User: The target is an Actinomycetes PqqD family chaperone from lasso peptide biosynthesis: MTAFTVRDGISRVGTEYGDVILDETNGRYWHVNPTAALVLDTVEHGGDGEKAAERLVSRFGIDHGTARTDAEKILSRLVELGVLK

The starting nanobody, numbered sequentially rather than by an antibody scheme, is: EVQLLESGGGEVQPGGSLRLSCAASGFTFSYYEMSWYRQAPGKQREWVSVILYWGSTLYAESVKGRFTISRDNAKNTLYLQMSSLRAEDTAVYYCAKTEKEDGIVTTDYWGQGTLVTVKP

Modelled complex:
Amino acid sequence: MTAFTVRDGISRVGTEYGDVILDETNGRYWHVNPTAALVLDTVEHGGDGEKAAERLVSRFGIDHGTARTDAEKILSRLVELGVLK
Amino acid sequence: EVQLLESGGGEVQPGGSLRLSCAASGFTFSYYEMSWYRQAPGKQREWVSVILYWGSTLYAESVKGRFTISRDNAKNTLYLQMSSLRAEDTAVYYCAKTEKEDGIVTTDYWGQGTLVTVKP
């Protein structure tokens, strides 16, 4: 089971569509859609990719296979960007 | 090819105002959210403001209430209206273009920058 942690200095700001992610230490910004925002929120509160996929199914009504694939892609991308570790 | 050309920088007294412009070409300007960054001497480049696709705006805490980002899609131009300027606002200001990839919007291109100097 892969565990993810939000890096220090990362803030989230809710918007009308998804969240804006601010890295105050490095002065960077990202904008994530509602799907990615849910995945990030899940990990921020101690969940993993499986829990994120469950929440995607529950919130957005997509099938489990799609949700699992989406959660994995989002998590991998957030690690690449330096939001998660 | 993407081109972002900043202008409007200069020297100004504390408490003064400047309006920065960024002329954009090489992409469909209205499709992308746009942002401003700045880099003070000896410091890392830092995010200042963003205007989201639908027009909502966000600001770094250090400039909130003093700076206003806007855009004119007909002119392919991004603006930053700066007021109540302080010495700590001295920096090279960069216009920045985002890219959209799988639900995450990131910054992928910066212009050459325009220098803003706030002096007593």
């Amino acid at each position: 089971m892969t565990a993810f942690t939000v890096r220090d200095g990362i803030s989230r700001v809710g918007t009308e569509y998804g969240d804006v992610i601010l890295d105050e230490t490095n002065g960077r910004y990202w904008h994530v859609n509602p799907t990615a925002a849910l995945v990030l929120d899940t990990v921020e509160h101690g969940g993993d990719g499986e829990k994120a996929a469950e929440r995607l199914v529950s919130r957005f009504g997509i099938d489990h296979g799609t949700a699992r694939t989406d959660a994995e892609k989002i998590l991998s991308r957030l690690v690449e960007l330096g939001v998660l570790k | 090819e993407v081109q972002l050309l900043e202008s409007g920088g200069g020297e100004v007294q504390p408490g003064g105002s400047l309006r920065l412009s960024c002329a954009a070409s090489g992409f469909t300007f209205s499709y992308y959210e746009m942002s401003w960054y700045r880099q003070a001497p000896g410091k890392q480049r830092e995010w200042v403001s963003v205007i989201l696709y639908w027009g909502s705006t966000l600001y770094a805490e250090s400039v909130k209430g003093r700076f206003t980002i806007s855009r004119d899609n007909a002119k392919n131009t991004l603006y930053l209206q700066m007021s109540s300027l302080r010495a700590e606002d001295t920096a090279v200001y960069y216009c920045a273009k985002t890219e959209k990839e799988d639900g995450i919007v990131t910054t992928d291109y910066w212009g050459q920058g325009t220098l803003v100097t706030v002096k007593p």

Where does it sit?

Advisor: It covers the target's strands around Y29, W30 and H31, with CDR2 reaching the T15–Y17 loop and CDR3 meeting the helix that carries R77 and L81. All structures and binding changes here are computer predictions, not laboratory measurements.

User: What happens with the nanobody swaps E33→R in CDR1 and E101→R in CDR3?

Advisor: Predicted affinity is far lower, so the starting design remains the current lead. E33 hydrogen-bonds to target Y29 and H31, while E101 forms a salt bridge with target R77. Reversing both charges may upset these pairings, but the candidate has no reliable modelled position, and neither swap can be singled out.

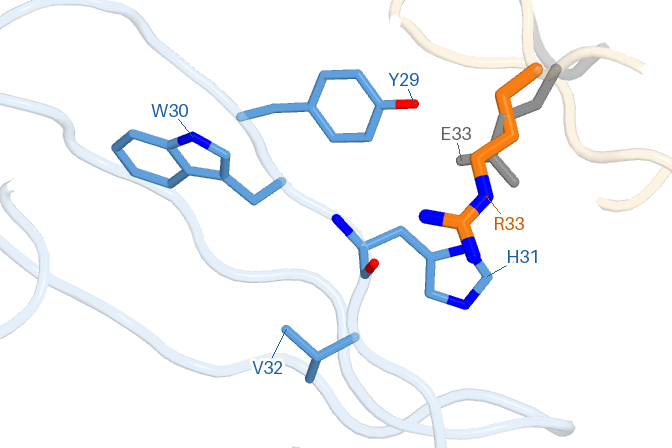
E33→R overlaid on the earlier pose, with the old side chain gray, the new one orange and target Y29, W30, H31 and V32 blue. Here and below, any dashes link polar atoms that lie close in one sampled model; the text follows the consensus of the predictions, so the two can differ.

User: And V105→R alone, in CDR3?

Advisor: The modelled interaction gets much weaker. V105 lies against target H31, and their backbones share a hydrogen bond. With arginine, the nanobody cannot be placed confidently, suggesting that a long, charged side chain disturbs this close pairing.

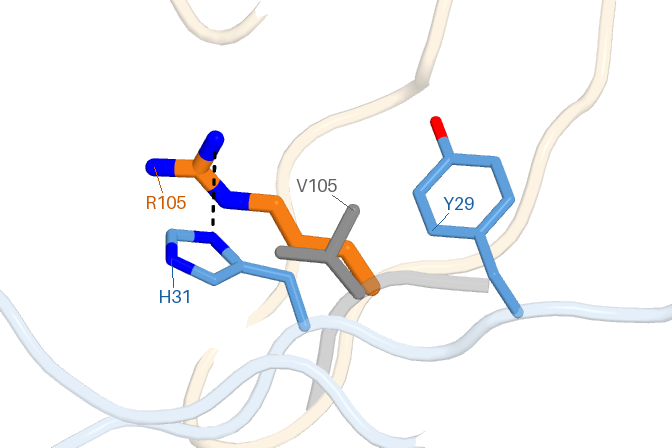
V105→R beside target Y29 and H31.

User: How about E33→M, W54→Y and I104→V?

Advisor: That candidate comes out far behind in the prediction, with its placement uncertain. Methionine cannot reproduce E33's side-chain hydrogen bonds. In CDR2, W54 covers target T15, E16, Y17 and H31, while CDR3's I104 nestles among target V32, R77, L78 and L81. Both get smaller, but any of the three swaps could be responsible.

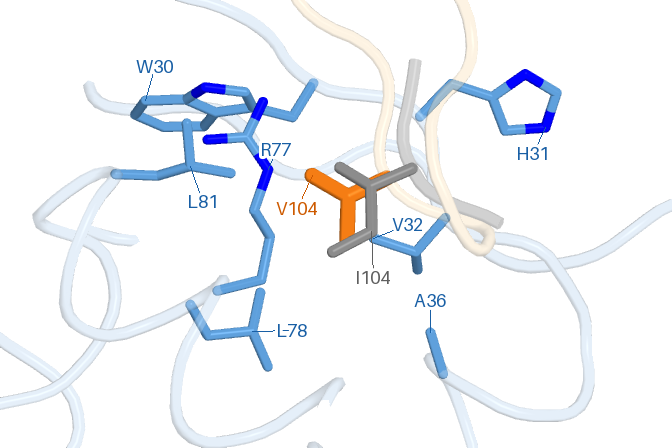
I104→V overlaid on the earlier pose, near target W30, V32, L78 and L81.

User: What about T98→V, E99→R and G103→I, all in CDR3?

Advisor: They are predicted to diminish binding sharply. T98 touches target Y29, E99 has no steady partner, and G103 makes a backbone hydrogen bond with target N33. No dependable complex emerges, though one possibility is that isoleucine crowds a spot where glycine lets the chains approach.

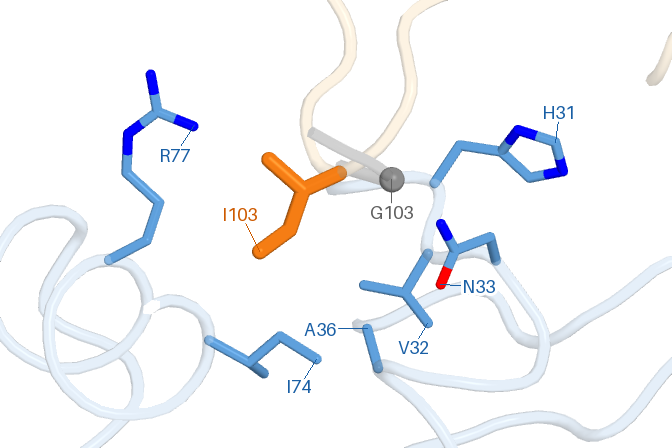
G103→I near target N33, A36 and I74.

User: Suppose the swaps are W54→N, T98→D and T107→Y.

Advisor: This is expected to be a much weaker binder, and its contacts are unresolved. Asparagine lacks W54's broad ring surface. Meanwhile, a charge replaces T98 beside target Y29, and a bulky ring replaces CDR3's T107, which only grazes that tyrosine. Each could contribute.

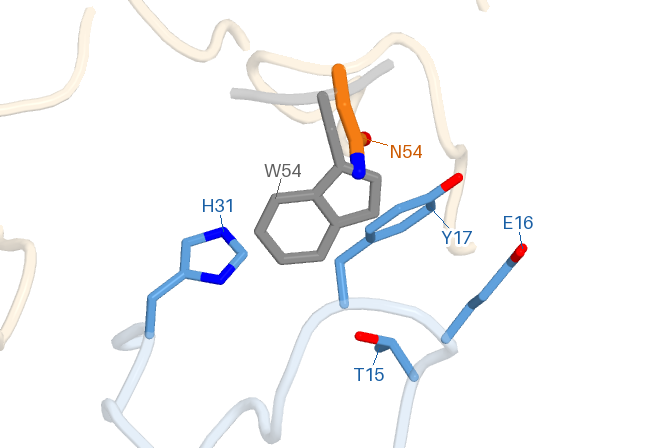
W54→N with target T15, E16, Y17 and H31.

User: What does L58→K do in CDR2?

Advisor: It lowers predicted affinity greatly, leaving no convincing arrangement. L58 rests on target V20, and charged lysine is probably a poor substitute in that hydrophobic contact.

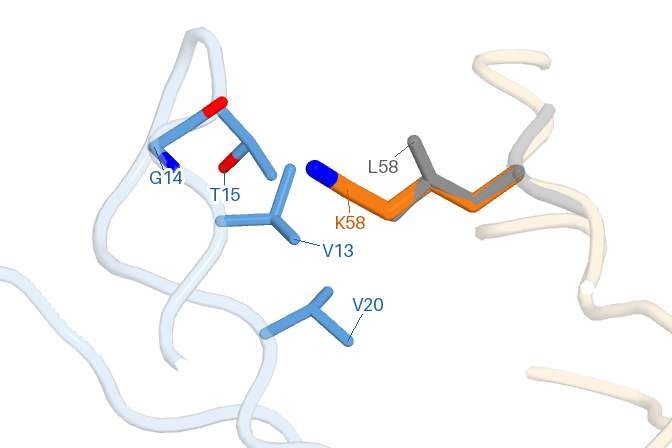
L58→K overlaid on the earlier pose, near target V13, T15 and V20.

User: And Y53→W with E101→R and I104→V?

Advisor: This candidate comes out ahead in the prediction and becomes the current lead. In CDR2, Y53 has no steady contact, whereas W53 reaches target Y17 and H31. V104 keeps target V32 and L81 and adds W30, giving up R77 and L78. R101 loses the salt bridge but lies against target R77 despite their like charges. The new packing may outweigh that repulsion, though no swap is isolated.

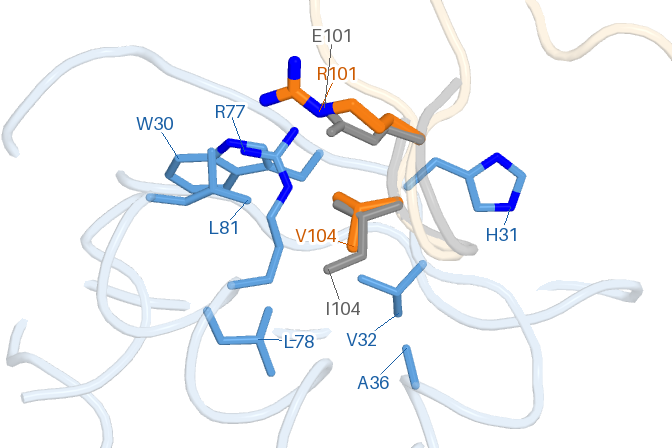
I104→V and E101→R with target W30, V32, R77 and L81.

User: From there, what about D102→F, V105→A and T106→S in CDR3?

Advisor: The modelled interaction becomes far weaker, with no trustworthy geometry. D102 has no steady partner, V105 leans on target H31, and T106 meets target W30 and L81. Trimming two contacting side chains may cost packing, or the added phenylalanine may fit badly.

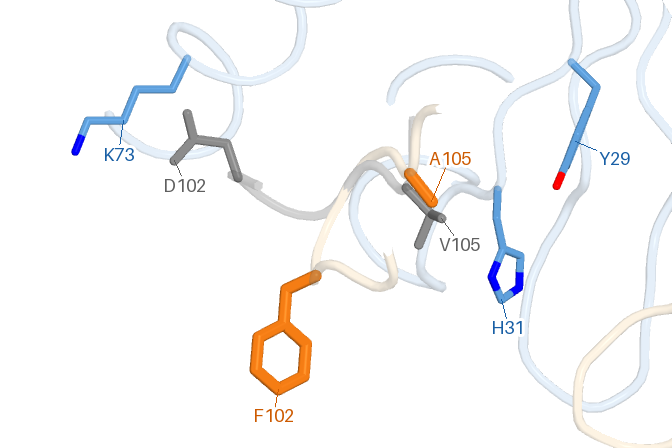
V105→A and D102→F with target Y29, H31 and K73.

User: How do W54→N and T106→V fare?

Advisor: They fall well behind in the prediction, and the new contacts are unclear. Valine keeps T106's shape beside target W30 and L81 but lacks its hydroxyl. Asparagine again removes the large ring from the target's T15–Y17 loop, a plausible cause that this pair cannot prove.

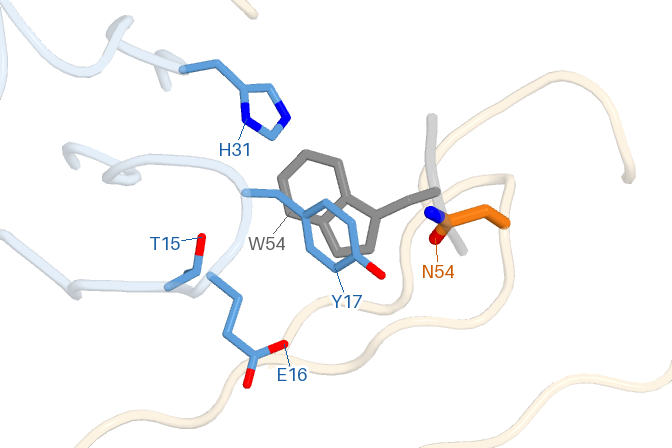
W54→N beside target T15, E16, Y17 and H31.

User: What follows from E33→R, T98→I and R101→S?

Advisor: Predicted affinity drops steeply. The swaps alter E33's hydrogen-bonding group at target Y29 and H31, T98's surface beside Y29, and R101's reach toward target R77. Losing E33 is a recurring suspect, but without a settled complex that remains an inference.

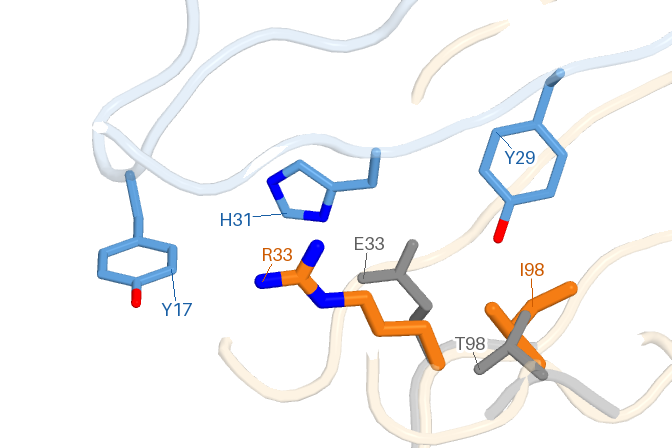
E33→R and T98→I overlaid on the earlier pose, near target Y17, Y29 and H31.

User: And S56→E alone, in CDR2?

Advisor: It is predicted to boost binding and joins the current lead. S56 has no steady contact, but E56 lies against target T15 and hydrogen-bonds to the backbone of target E16. The longer reach apparently outweighs having two negative charges close together. Elsewhere, binder D102 now touches target R77.

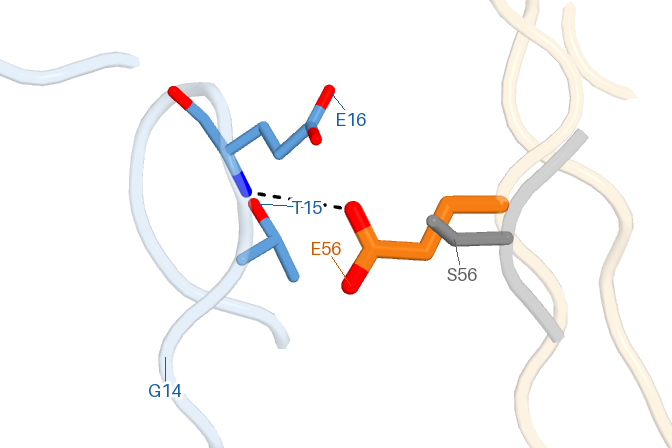
S56→E beside target G14, T15 and E16.

User: What about E33→A, G103→I and V105→H?

Advisor: A much weaker binder is expected, with no clear placement. Alanine removes E33's hydrogen bonds, while the other swaps add bulk where the binder's backbone pairs with target N33 and H31. Either effect could unsettle the interface.

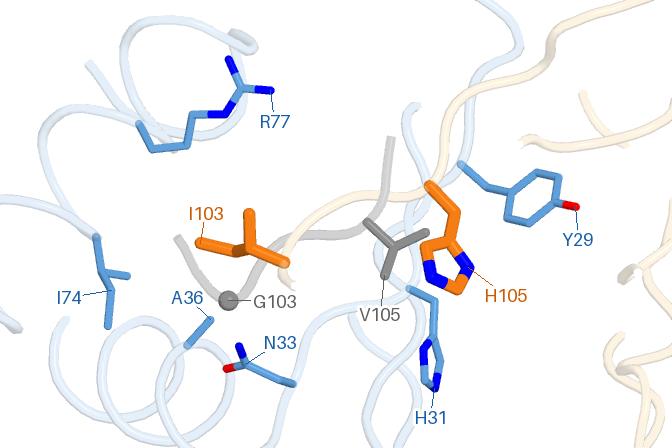
G103→I and V105→H near target Y29, H31, N33 and A36.

User: How about W53→S with T106→S?

Advisor: Predicted affinity is far higher, making this the current lead. S53 gives up W53's contact with target Y17. S106 loses target W30, keeps L81 and gains a hydrogen bond to R77. Elsewhere, binder E99 forms a salt bridge with target R77, binder S35 meets target Y29, and binder V104 reaches target L78, although E33 loses its hydrogen bond to target Y29. The smaller side chains may let the interface settle better, but their effects cannot be separated.

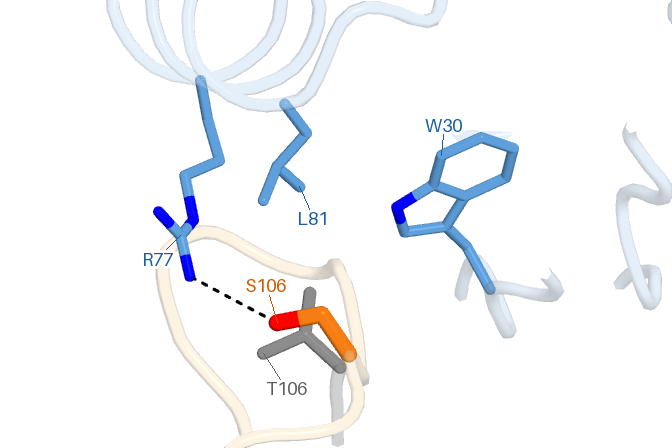
T106→S with target W30, R77 and L81.

User: What do D102→E, V105→D and S106→T do?

Advisor: The modelled interaction gets much weaker. D102 touches target K73 and R77, while E102 keeps only R77. D105 retains valine's contacts with target H31, though a charge may be costly there. T106 regains target W30 but loses the hydrogen bond to R77. Salt bridges from binder E99 to target R77 and binder R101 to target E80 also disappear, suggesting a looser hold on the helix.

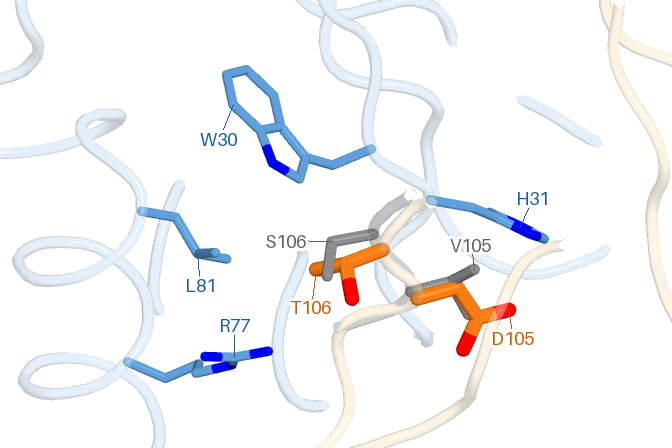
S106→T and V105→D with target W30, H31, R77 and L81.

User: And D102→W by itself?

Advisor: It is predicted to diminish binding greatly, and the nanobody's position becomes uncertain. A small, negative aspartate suits target K73 and R77, so lost charge, added bulk or both may explain the result.

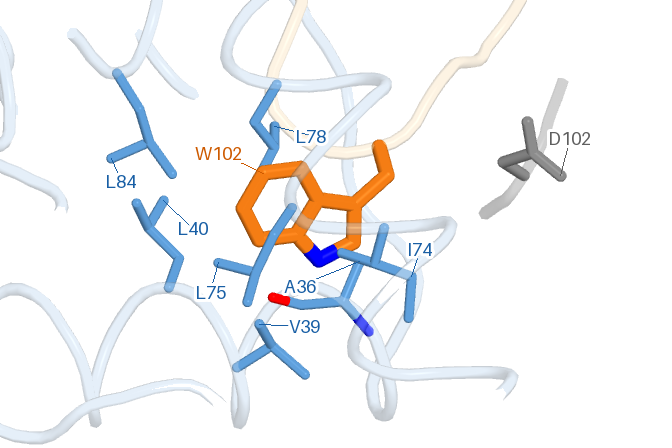
D102→W overlaid on the earlier pose, with target A36, V39, I74 and L78.

User: What about S35→F, R101→H and D102→E?

Advisor: This candidate lands far behind in the prediction, without a reliable fit. Phenylalanine may crowd target Y29, which CDR1's S35 touches. Histidine probably cannot maintain R101's salt bridge to target E80, and glutamate lengthens the acid beside target K73 and R77.

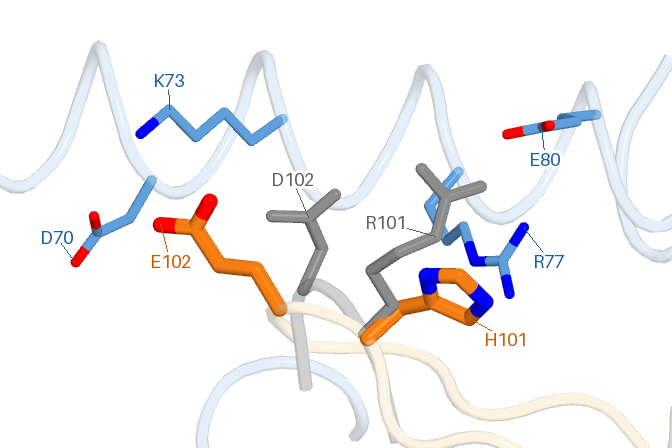
R101→H and D102→E overlaid on the earlier pose, near target D70, K73, R77 and E80.

User: And E33→A, T98→A and G103→Y?

Advisor: Predicted affinity is much lower, with the geometry unresolved. T98 now only brushes target Y29, so likelier causes are losing E33's hydrogen bond to target H31 or replacing glycine with a ring beside target N33.

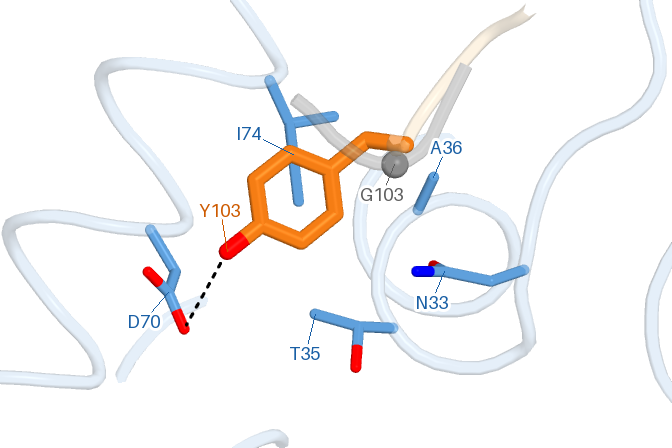
G103→Y near target N33, T35, A36 and I74.

User: Which design is best overall?

Advisor: The current lead, carrying Y53→S, S56→E, E101→R, I104→V and T106→S, has a confidently modelled interface and is expected to be a far stronger binder than the start.

Its sequence is: EVQLLESGGGEVQPGGSLRLSCAASGFTFSYYEMSWYRQAPGKQREWVSVILSWGETLYAESVKGRFTISRDNAKNTLYLQMSSLRAEDTAVYYCAKTEKRDGVVSTDYWGQGTLVTVKP

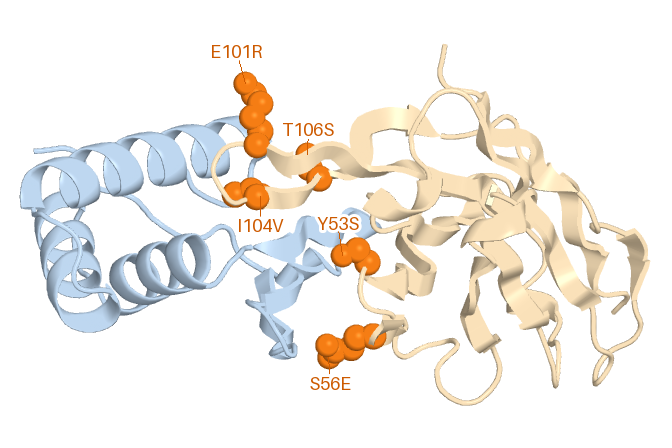
The final complex, with the target pale blue, the binder pale orange and side chains that differ from the start as orange spheres.

User: What does this target want from a binder?

Advisor: The predictions favor CDR3 backbone pairing with target H31 and N33 through V105 and a compact G103, with hydrophobic V104 tucked between strand and helix. Binder E33 supplies a hydrogen bond to target H31, while W47, V50 and L58 provide hydrophobic cover for the strands. The target's loop appears to suit a broad aromatic at binder position 54 and glutamate at 56. Its charged helix pairs well with binder E99, R101, D102 and a small, polar S106.

Single swaps argue against lysine at 58, arginine at 105 and tryptophan at 102. Replacing E33, shrinking W54 and enlarging G103 also look unfavorable, though that evidence comes only from combined swaps.